The target is a bacterial ChrR-like cupin domain-containing protein: MAKKQQEIHEVESIPWRPVENCPGVYEKILNYDPETGSVTRLLKYEPGTRTEEVLVHDFYEEILVLEGTLIDVRKNLVFKKGYYGYRHPGMEHGPYYSPDGMITFEIRTYECKKDKGHGEVESDDRG

The starting antibody Fv, numbered sequentially along each chain, is: VH: EVQLVESGGGLVQPGGSLRLSCAASGFTFNGLSNHWVRQAPGKGLEWVAYIILIDGKTYYADSVKGRFTISADTSKNTAYLQMNSLRAEDTAVYYCAREGVTSYTTVGLKFYWGQGTLVTVSS VL: DIQMTQSPSSLSASVGDRVTITCRASQSVGSFVAWYQQKPGKAPKLLIYSASKLQSGVPSRFSGSRSGTDFTLTISSLQPEDFATYYCQQFYGISFTFGQGTKVEIK

Computed backbone of the complex, before any changes:
């Protein structure tokens, strides 16, 4: 199980896509693993973006802040360019405020898809 | 419950100074940010100043830059507006407004207003 | 500075009327516009945030919409308690400018 192999390439021309139901939030999907759902993306908040909910995820997440400022309002923490984070599933975070906007590089990692006892993994297993 | 109580308004002569206070309660970590918004008699609302409480960054409307200073004392859960070189056109009701997360079941950002305090700049 | 041009400056209406108030931003502010109601001697009350989201406890006769840099507050059937002054406000970035207000008066 792996993300598609890609040579080092320009990502600036990849269009930003709005994140559904999240005003001011955009993403660029750089890679993904269709079997596990793991994703590599850029995430952008426009200046003045406020999110409303505490977020909890069912994946591991690495985050590097590339630009701007991100405030976790509930935890009273300020994140800036060069800040790194790694979240286990279930870690609470947000709501967020970004006064001057921000961009992050993010990797979402799922563990291997649990086998439901079907032969899918066995039929694909050559080893 | 959230409470915002402004104080310090009054009558002052042109060129004088006045300090407004906004005592706050009911926010987690004293809240995210504090605003001052004013309204001259019979006129509309005008944003004056803004402070982000965690890092102390401040922002001002052009009409008050260099004359007004917003600040906060997080140990007293209180924001201030120091107004210097006051002019007749500064006469207004001054509202404190604060954005933040409360200690109750609310998980989102909420925006709250005080009752206002009157500043009159007159000879 | 981002300017919010609000219209009309006043209007007269009867109970039951549909009322529409507009604001135009001088540049893009995304969806970051709020609408407030203010009655004499009182602090402003938030009605709509993020252009179209109804604040908790606000009657459903209030609604907001966005088309580009144009923002609209609608009161579908005016009630006696709705006679007040209404303001739009943009909150894009660290700029927080208000429209000049619309006074809604009984006809």
């Amino acid at each position: 199980m792996a993300k598609k192999q890609q040579e080092i390439h320009e990502v600036e021309s990849i269009p930003w896509r709005p994140v559904e139901n999240c005003p001011g939030v955009y993403e660029k999907i750089l890679n993904y693993d269709p079997e596990t759902g793991s994703v590599t993306r850029l995430l952008k908040y426009e200046p003045g973006t406020r999110t409303e909910e505490v977020l909890v995820h069912d994946f591991y997440e690495e985050i590097l802040v590339l630009e701007g400022t991100l405030i976790d309002v509930r935890k009273n923490l300020v994140f800036k360019k060069g800040y790194y984070g790694y979240r286990h599933p279930g870690m609470e975070h947000g709501p967020y405020y970004s006064p001057d906007g921000m961009i992050t590089f993010e990797i979402r990692t799922y563990e291997c898809k649990k086998d439901k006892g079907h032969g899918e993994v066995e039929s694909d297993d050559r080893g | 419950e959230v409470q915002l109580v402004e104080s310090g308004g009054g009558l002052v002569q042109p060129g004088g100074s006045l300090r407004l206070s906004c005592a706050a309660s009911g926010f987690t970590f004293n809240g995210l940010s504090n605003h001052w918004v004013r309204q001259a008699p019979g006129k509309g609302l005008e944003w004056v100043a803004y402070i982000i409480l965690i890092d102390g960054k401040t922002y001002y409307a052009d009409s008050v830059k260099g004359r007004f200073t917003i600040s906060a004392d997080t140990s007293k859960n209180t924001a201030y507006l120091q107004m210097n070189s006051l002019r007749a056109e500064d006469t207004a009701v001054y509202y404190c407004a604060r954005e933040g997360v409360t200690s109750y079941t609310t998980v989102g950002l909420k925006f709250y207003w005080g009752q206002g305090t009157l500043v009159t700049v007159s000879s | 500075d981002i300017q919010m041009t609000q219209s009309p400056s006043s209007l007269s209406a009867s109970v039951g009327d549909r009322v529409t108030i507009t604001c135009r931003a001088s540049q893009s502010v995304g969806s970051f516009v709020a609408w407030y109601q203010q009655k004499p001697g009182k602090a402003p009350k938030l009605l709509i945030y993020s252009a179209s989201k109804l604040q908790s406890g606000v009657p459903s006769r209030f609604s907001g919409s966005r088309s580009g840099t144009d923002f609209t507050l609608t009161i579908s059937s005016l009630q006696p308690e709705d006679f007040a002054t209404y303001y739009c406000q943009q909150f894009y970035g660290i700029s927080f400018t208000f429209g000049q207000g619309t006074k809604v008066e009984i006809k």

All structures and binding effects described here come from computation, and none has been measured.

## Round 1: Heavy-chain 50 and 99, light-chain 93

What happens when the starting design, the first parent, takes heavy-chain Y50Q and E99G together with light-chain G93E?

The variant comes out far behind in the prediction and is discarded. In the parent, heavy-chain Y50 hydrogen-bonds to target Y97, heavy-chain E99 forms a salt bridge with target R50, and light-chain G93 makes a backbone hydrogen bond with target P47. The variant cannot be placed reliably, so its contacts are unknown. Losing the charge partner of R50 may matter, as may crowding at the glycine site, but the effects cannot be separated.

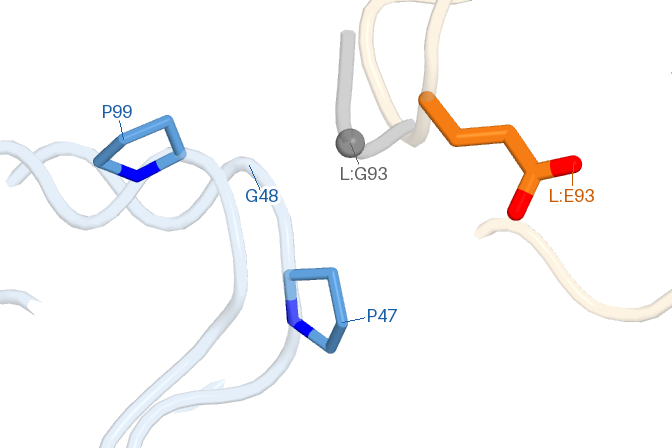
Light-chain G93E near target P47, G48 and P99, with the variant laid onto the parent's pose; the old side chain is gray, the new one orange and target residues blue. Dashes in these pictures mark polar contacts in a single prediction; only those that persist from model to model count as bonds in the text.

## Round 2: Light-chain 30, 92 and 94

How do light-chain G30S in CDR-L1 and Y92W and I94R in CDR-L3 affect the design?

Together they score above the parent, and the variant takes its place. S30 gains a hydrogen bond to target E52, where glycine had no steady contact. Y92 rested against target P47, whereas the larger W92 spreads over target P23, G24, G48 and T49 and hydrogen-bonds to the R50 backbone. I94 only grazed target P99; R94 hydrogen-bonds to its backbone and pairs with the negative charge of target D100.

The binder also shifts. Heavy-chain K57 now forms a salt bridge with target D100, and heavy-chain Y59 engages P99 and D100, while heavy-chain L32 and I52 lose some packing. Broader aromatic coverage and complementary charge plausibly help, though the credit belongs to the set.

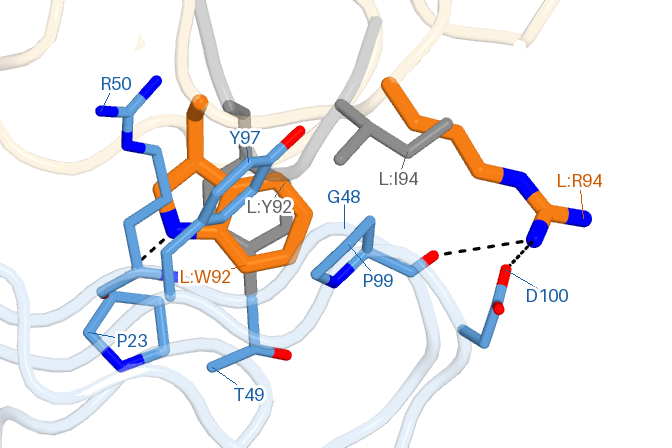
Light-chain Y92W and I94R among target P23, G48, T49, R50, Y97, P99 and D100, with the old binder laid onto the new pose.

## Round 3: Heavy-chain 102

What does heavy-chain T102V, in CDR-H3, do on its own?

It is predicted to be damaging and is dropped. Valine replaces threonine's hydroxyl with a methyl group, but neither residue holds a steady contact with the target. The contacts leave this result unexplained.

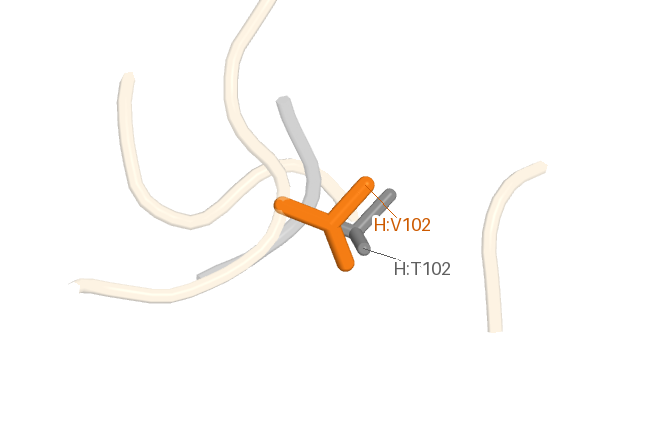
Heavy-chain T102V, with no target residue close enough to draw.

## Round 4: Heavy-chain 54, 59 and 107

How does the parent respond to heavy-chain I54V, Y59F and V107E?

The variant scores far below it, and the parent stays. Heavy-chain I54 lies against the target strand N76, L77 and V78, Y59 covers target P99 and hydrogen-bonds to D100, and V107 touches target R74 and P95. The substitutions shorten the first side chain, remove the hydroxyl from the second and put a charge on the third. Any of these could hurt, and no dependable model of the complex emerges to distinguish them.

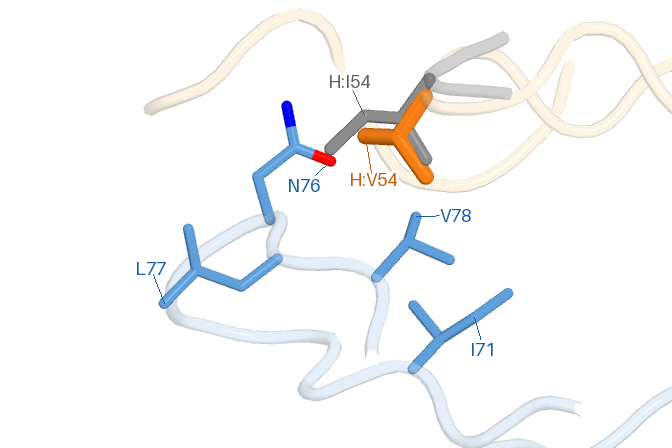
Heavy-chain I54V beside target I71, N76, L77 and V78.

## Round 5: Heavy-chain 100

What follows from heavy-chain G100V in CDR-H3?

This substitution comes out ahead in the prediction and is carried forward. Neither glycine nor valine steadily touches the target here. Next door, however, heavy-chain V101 gains contact with target V73, while heavy-chain F29 loses contact with target N76. Valine restricts the backbone much more than glycine does, so it may help indirectly by shaping the loop.

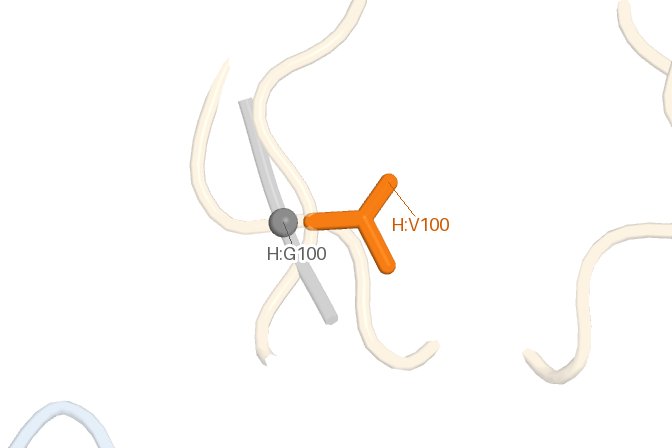
Heavy-chain G100V, with no target residue near enough to show.

## Round 6: Light-chain 32, 93 and 94

What is the effect of light-chain F32N, G93Y and R94Y?

The combination is predicted to be severely damaging and is not kept. In the parent, light-chain F32 lies across target R50, T51 and E52, the G93 backbone hydrogen-bonds to target Y97, and R94 engages target P99 and D100. The variant's placement is too uncertain to read contacts from. Asparagine offers less packing surface, tyrosine may be too bulky at 93, and tyrosine at 94 cannot form the salt bridge, so there are several possible causes.

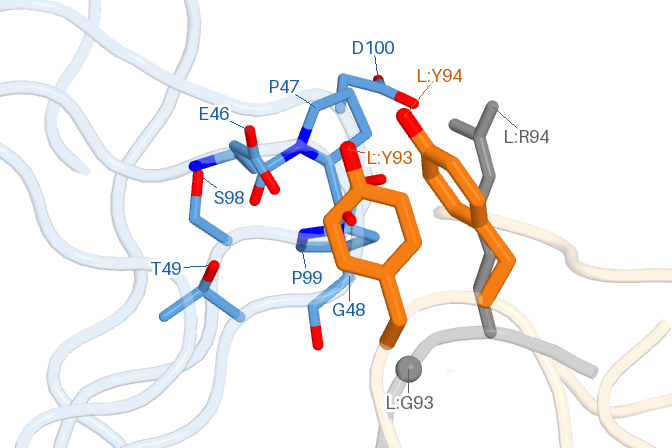
Light-chain R94Y and G93Y near target E46 to T49 and S98 to D100, with the variant laid onto the parent's pose.

## Round 7: Heavy-chain 52 and 99, light-chain 28

Where do heavy-chain I52Q and E99Q, combined with light-chain S28E, leave the design?

They leave it far behind in the prediction, so the parent stands. Heavy-chain I52 sits against target Y97, heavy-chain E99 pairs with target R50, and light-chain S28 touches target P23. No trustworthy binding position is found for the variant. Glutamine keeps the shape of E99 but loses its charge. Like round 1, this suggests that the R50 salt bridge matters, although both rounds include other substitutions.

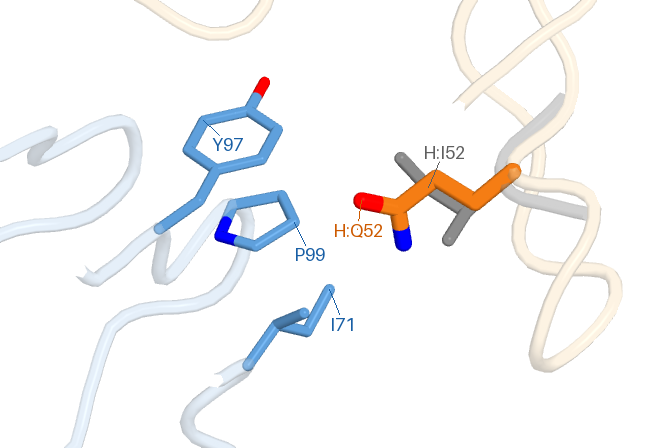
Heavy-chain I52Q near target I71, Y97 and P99, with the variant laid onto the parent's pose.

## Round 8: Heavy-chain 101, 106 and 107

How does CDR-H3 fare with heavy-chain V101I, T106M and V107H?

The variant scores below the parent and is set aside. I101 touches target V73 just as valine did. M106 reaches target E52, V54 and P95, where threonine had no steady contact, but H107 only brushes the E52 that valine rested against. The contacts do not clearly account for the decline, and they show that touching more of the target need not improve a design.

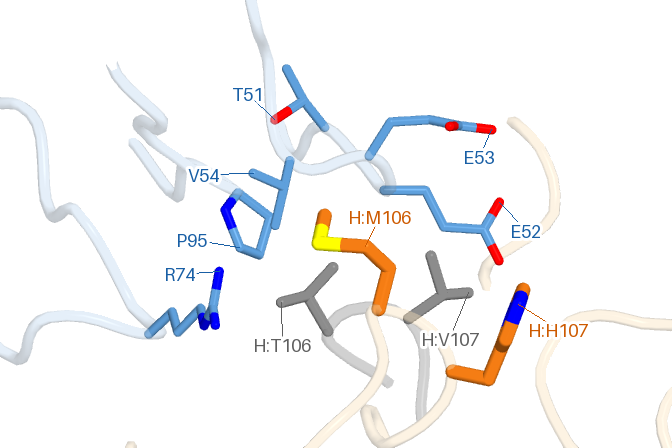
Heavy-chain T106M and V107H near target T51, E52, E53, V54, R74 and P95.

## Round 9: Heavy-chain 54, light-chain 28 and 31

What comes of heavy-chain I54L with light-chain S28P and S31T?

The set comes out behind in the prediction, and the parent is retained. Heavy-chain L54 still meets target N76, L77 and V78, and light-chain P28 still meets target P23. Light-chain T31 keeps serine's hydrogen bonds to target E52 and adds some packing there. With the partners preserved, the cause is unclear; altered branching or proline's constraint on CDR-L1 might be responsible.

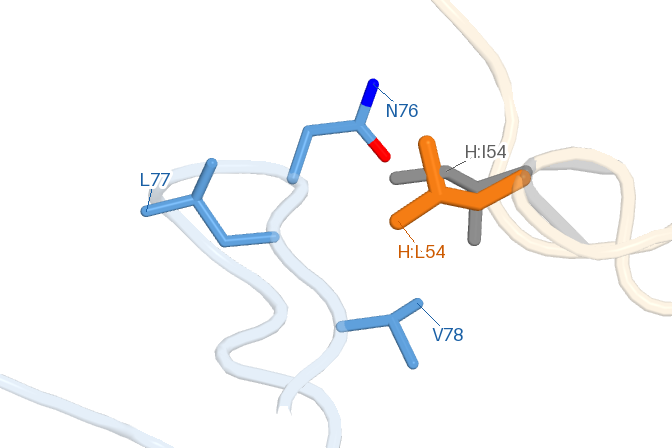
Heavy-chain I54L beside target N76, L77 and V78.

## Round 10: Heavy-chain 101, 107 and 109

What do heavy-chain V101Y, V107G and L109F do to the design?

They are predicted to be advantageous, and all three enter the parent. Heavy-chain V101 and L109 each touched target V73. Y101 now covers target V73, R74 and P95, and F109 covers V73 and P95, while G107 gives up valine's contact with target E52. Aromatic rings suit the nonpolar surfaces of valine and proline, which is a likely source of the gain, though the glycine could also help the loop adjust.

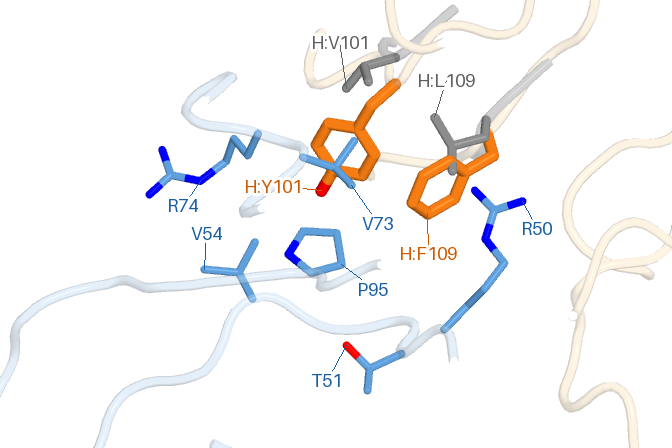
Heavy-chain V101Y and L109F near target R50, T51, V54, V73, R74 and P95.

## Round 11: Heavy-chain 104

How much does heavy-chain Y104S, in CDR-H3, change the outcome?

It is predicted to be tolerated, scoring about level with the parent, which is kept. Neither side chain has a lasting contact with the target. Unlike the rings at heavy-chain 101 and 109, this one appears to contribute little to the interface.

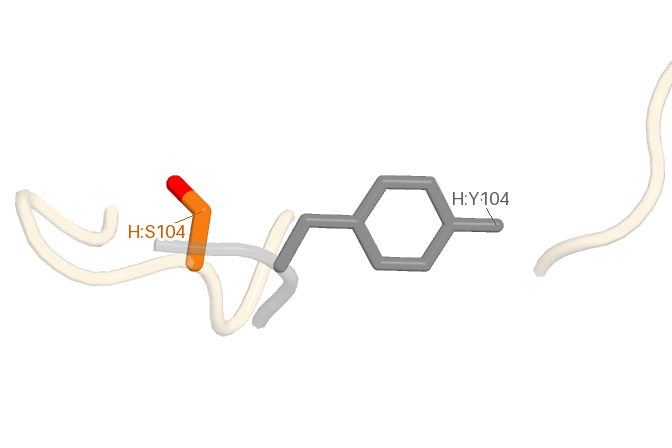
Heavy-chain Y104S, with no target residue close enough to draw.

## Round 12: Heavy-chain 52, 102 and 107

What results from heavy-chain I52L, T102V and G107T?

The variant comes out roughly even in the prediction and is not adopted. L52 keeps isoleucine's contact with target Y97 and also reaches target I71. Heavy-chain 102 and 107 make no steady target contact before or after. Leucine seems an acceptable nonpolar partner for Y97, although opposing effects could be cancelling.

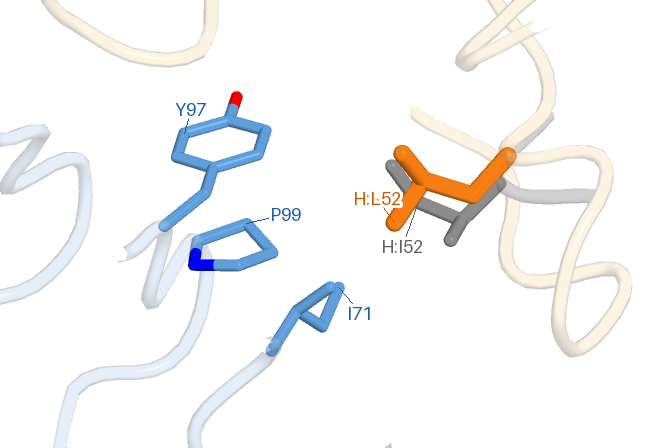
Heavy-chain I52L near target I71, Y97 and P99.

## Round 13: Heavy-chain 102

What does heavy-chain T102V do alone in the current parent?

Here it is predicted to be tolerated, with no real change, and the parent keeps threonine. Neither residue steadily engages the target. The same substitution was damaging in round 3, before CDR-H3 changed around it, so its effect may depend on the surrounding loop.

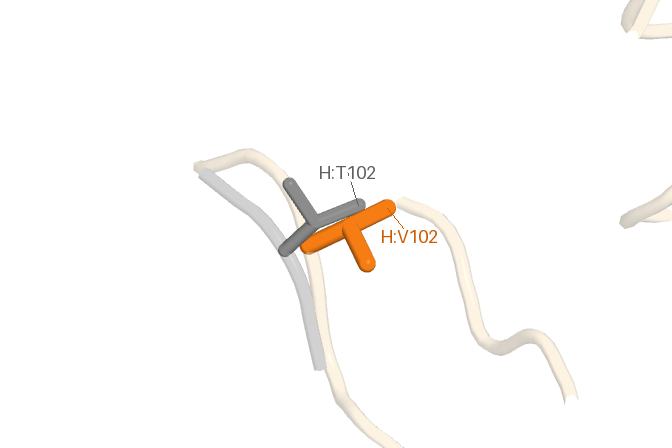
Heavy-chain T102V, with no target residue near enough to show.

## Round 14: Heavy-chain 101, light-chain 92 and 94

How does the design fare with heavy-chain Y101V and light-chain W92Y and R94T?

It scores below the parent, and the substitutions are dropped. Heavy-chain V101 only skims target V73 and P95 and no longer reaches R74. Light-chain Y92 returns to target P47, giving up tryptophan's broad contact and its hydrogen bond to the target R50 backbone. Light-chain T94 still touches target P99 but loses the hydrogen bond there and the D100 salt bridge.

The binder shifts too: heavy-chain K57 loses target D100, and heavy-chain I54 trades target L77 and V78 for I71. New packing by heavy-chain E99 on target R50 and Y104 on target R74 apparently does not compensate. The result fits rounds 2 and 10 without isolating any one residue.

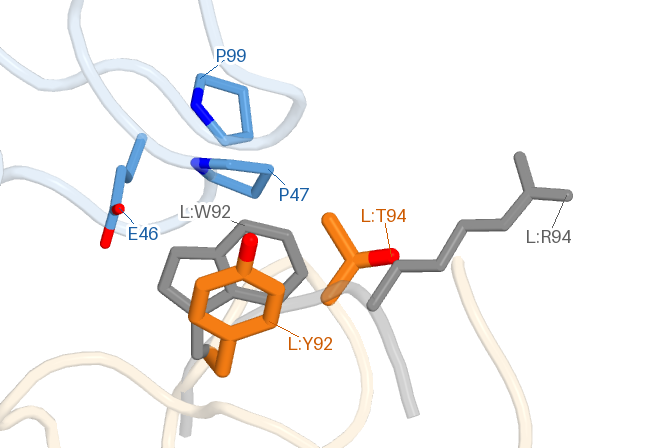
Light-chain W92Y and R94T near target E46, P47 and P99, with the old binder laid onto the new pose.

## Round 15: Heavy-chain 52, 54 and 55

What is the outcome of heavy-chain I52L, I54V and D55L in CDR-H2?

The trio is predicted to be damaging and is not carried forward. L52 adds target I71 and P99 to its contact with Y97. V54 keeps target N76 and V78 but exchanges L77 for I71. L55 lies against target I71 and V78, where aspartate only grazed V78. These added contacts do not explain the decline. Every variant that replaces heavy-chain I54 falls behind, hinting that isoleucine fits this strand best, but it is never changed alone.

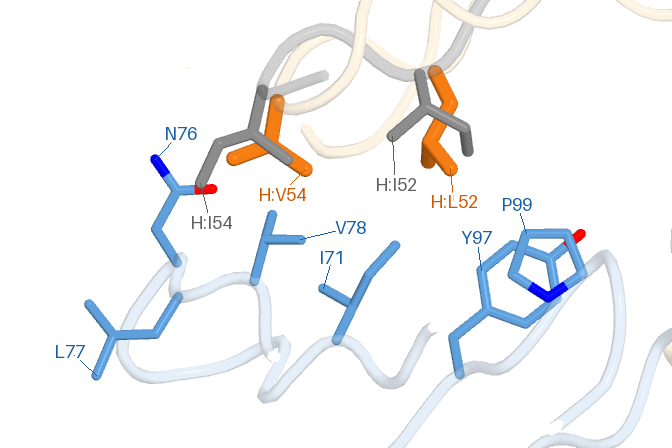
Heavy-chain I54V and I52L near target I71, N76, L77, V78, Y97 and P99.

## What the target wants

The best design is the parent from round 10, which scores far above the start in the prediction. It carries light-chain G30S, Y92W and I94R and heavy-chain G100V, V101Y, V107G and L109F.

Its sequence is: VH: EVQLVESGGGLVQPGGSLRLSCAASGFTFNGLSNHWVRQAPGKGLEWVAYIILIDGKTYYADSVKGRFTISADTSKNTAYLQMNSLRAEDTAVYYCAREVYTSYTTGGFKFYWGQGTLVTVSS VL: DIQMTQSPSSLSASVGDRVTITCRASQSVSSFVAWYQQKPGKAPKLLIYSASKLQSGVPSRFSGSRSGTDFTLTISSLQPEDFATYYCQQFWGRSFTFGQGTKVEIK

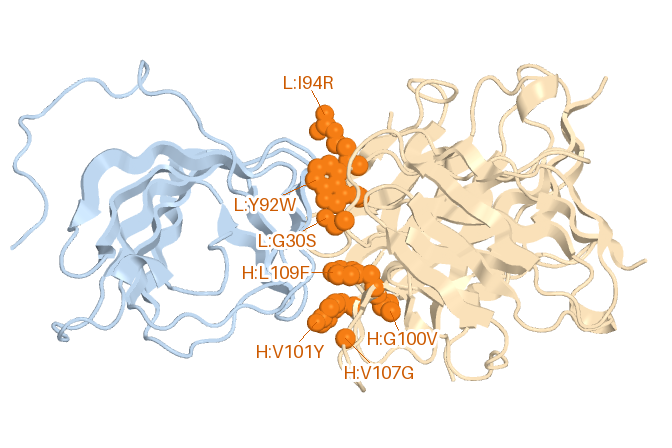
The whole final complex, with the target pale blue, the binder pale orange and side chains that differ from the start as orange spheres.

The predictions favor aromatic coverage of two target regions: light-chain W92 and F32 along P23, G24 and G48 to E52, and heavy-chain Y101 and F109 over V73 and P95. They also favor complementary charges, with heavy-chain E99 facing target R50, and light-chain R94 and heavy-chain K57 facing target D100, where heavy-chain Y59 adds a hydrogen bond.

In the modelled interface, target Y97 takes nonpolar contacts from heavy-chain L32 and I52, with leucine apparently acceptable at 52, and a hydrogen bond from heavy-chain Y50. Heavy-chain I54 covers target N76 to V78, the small light-chain S30 and S31 meet target E52, and light-chain G93 bonds through its backbone to target G48 and Y97. Valine is preferred to glycine at heavy-chain 100 despite making no steady contact.

The predictions argue against removing the salt bridges, shrinking the contacting aromatics, putting a large side chain at light-chain 93, replacing heavy-chain I54, or adding nonpolar contacts for their own sake. These cautions come from combined substitutions, so each is less certain for a single position than for the set in which it was tried.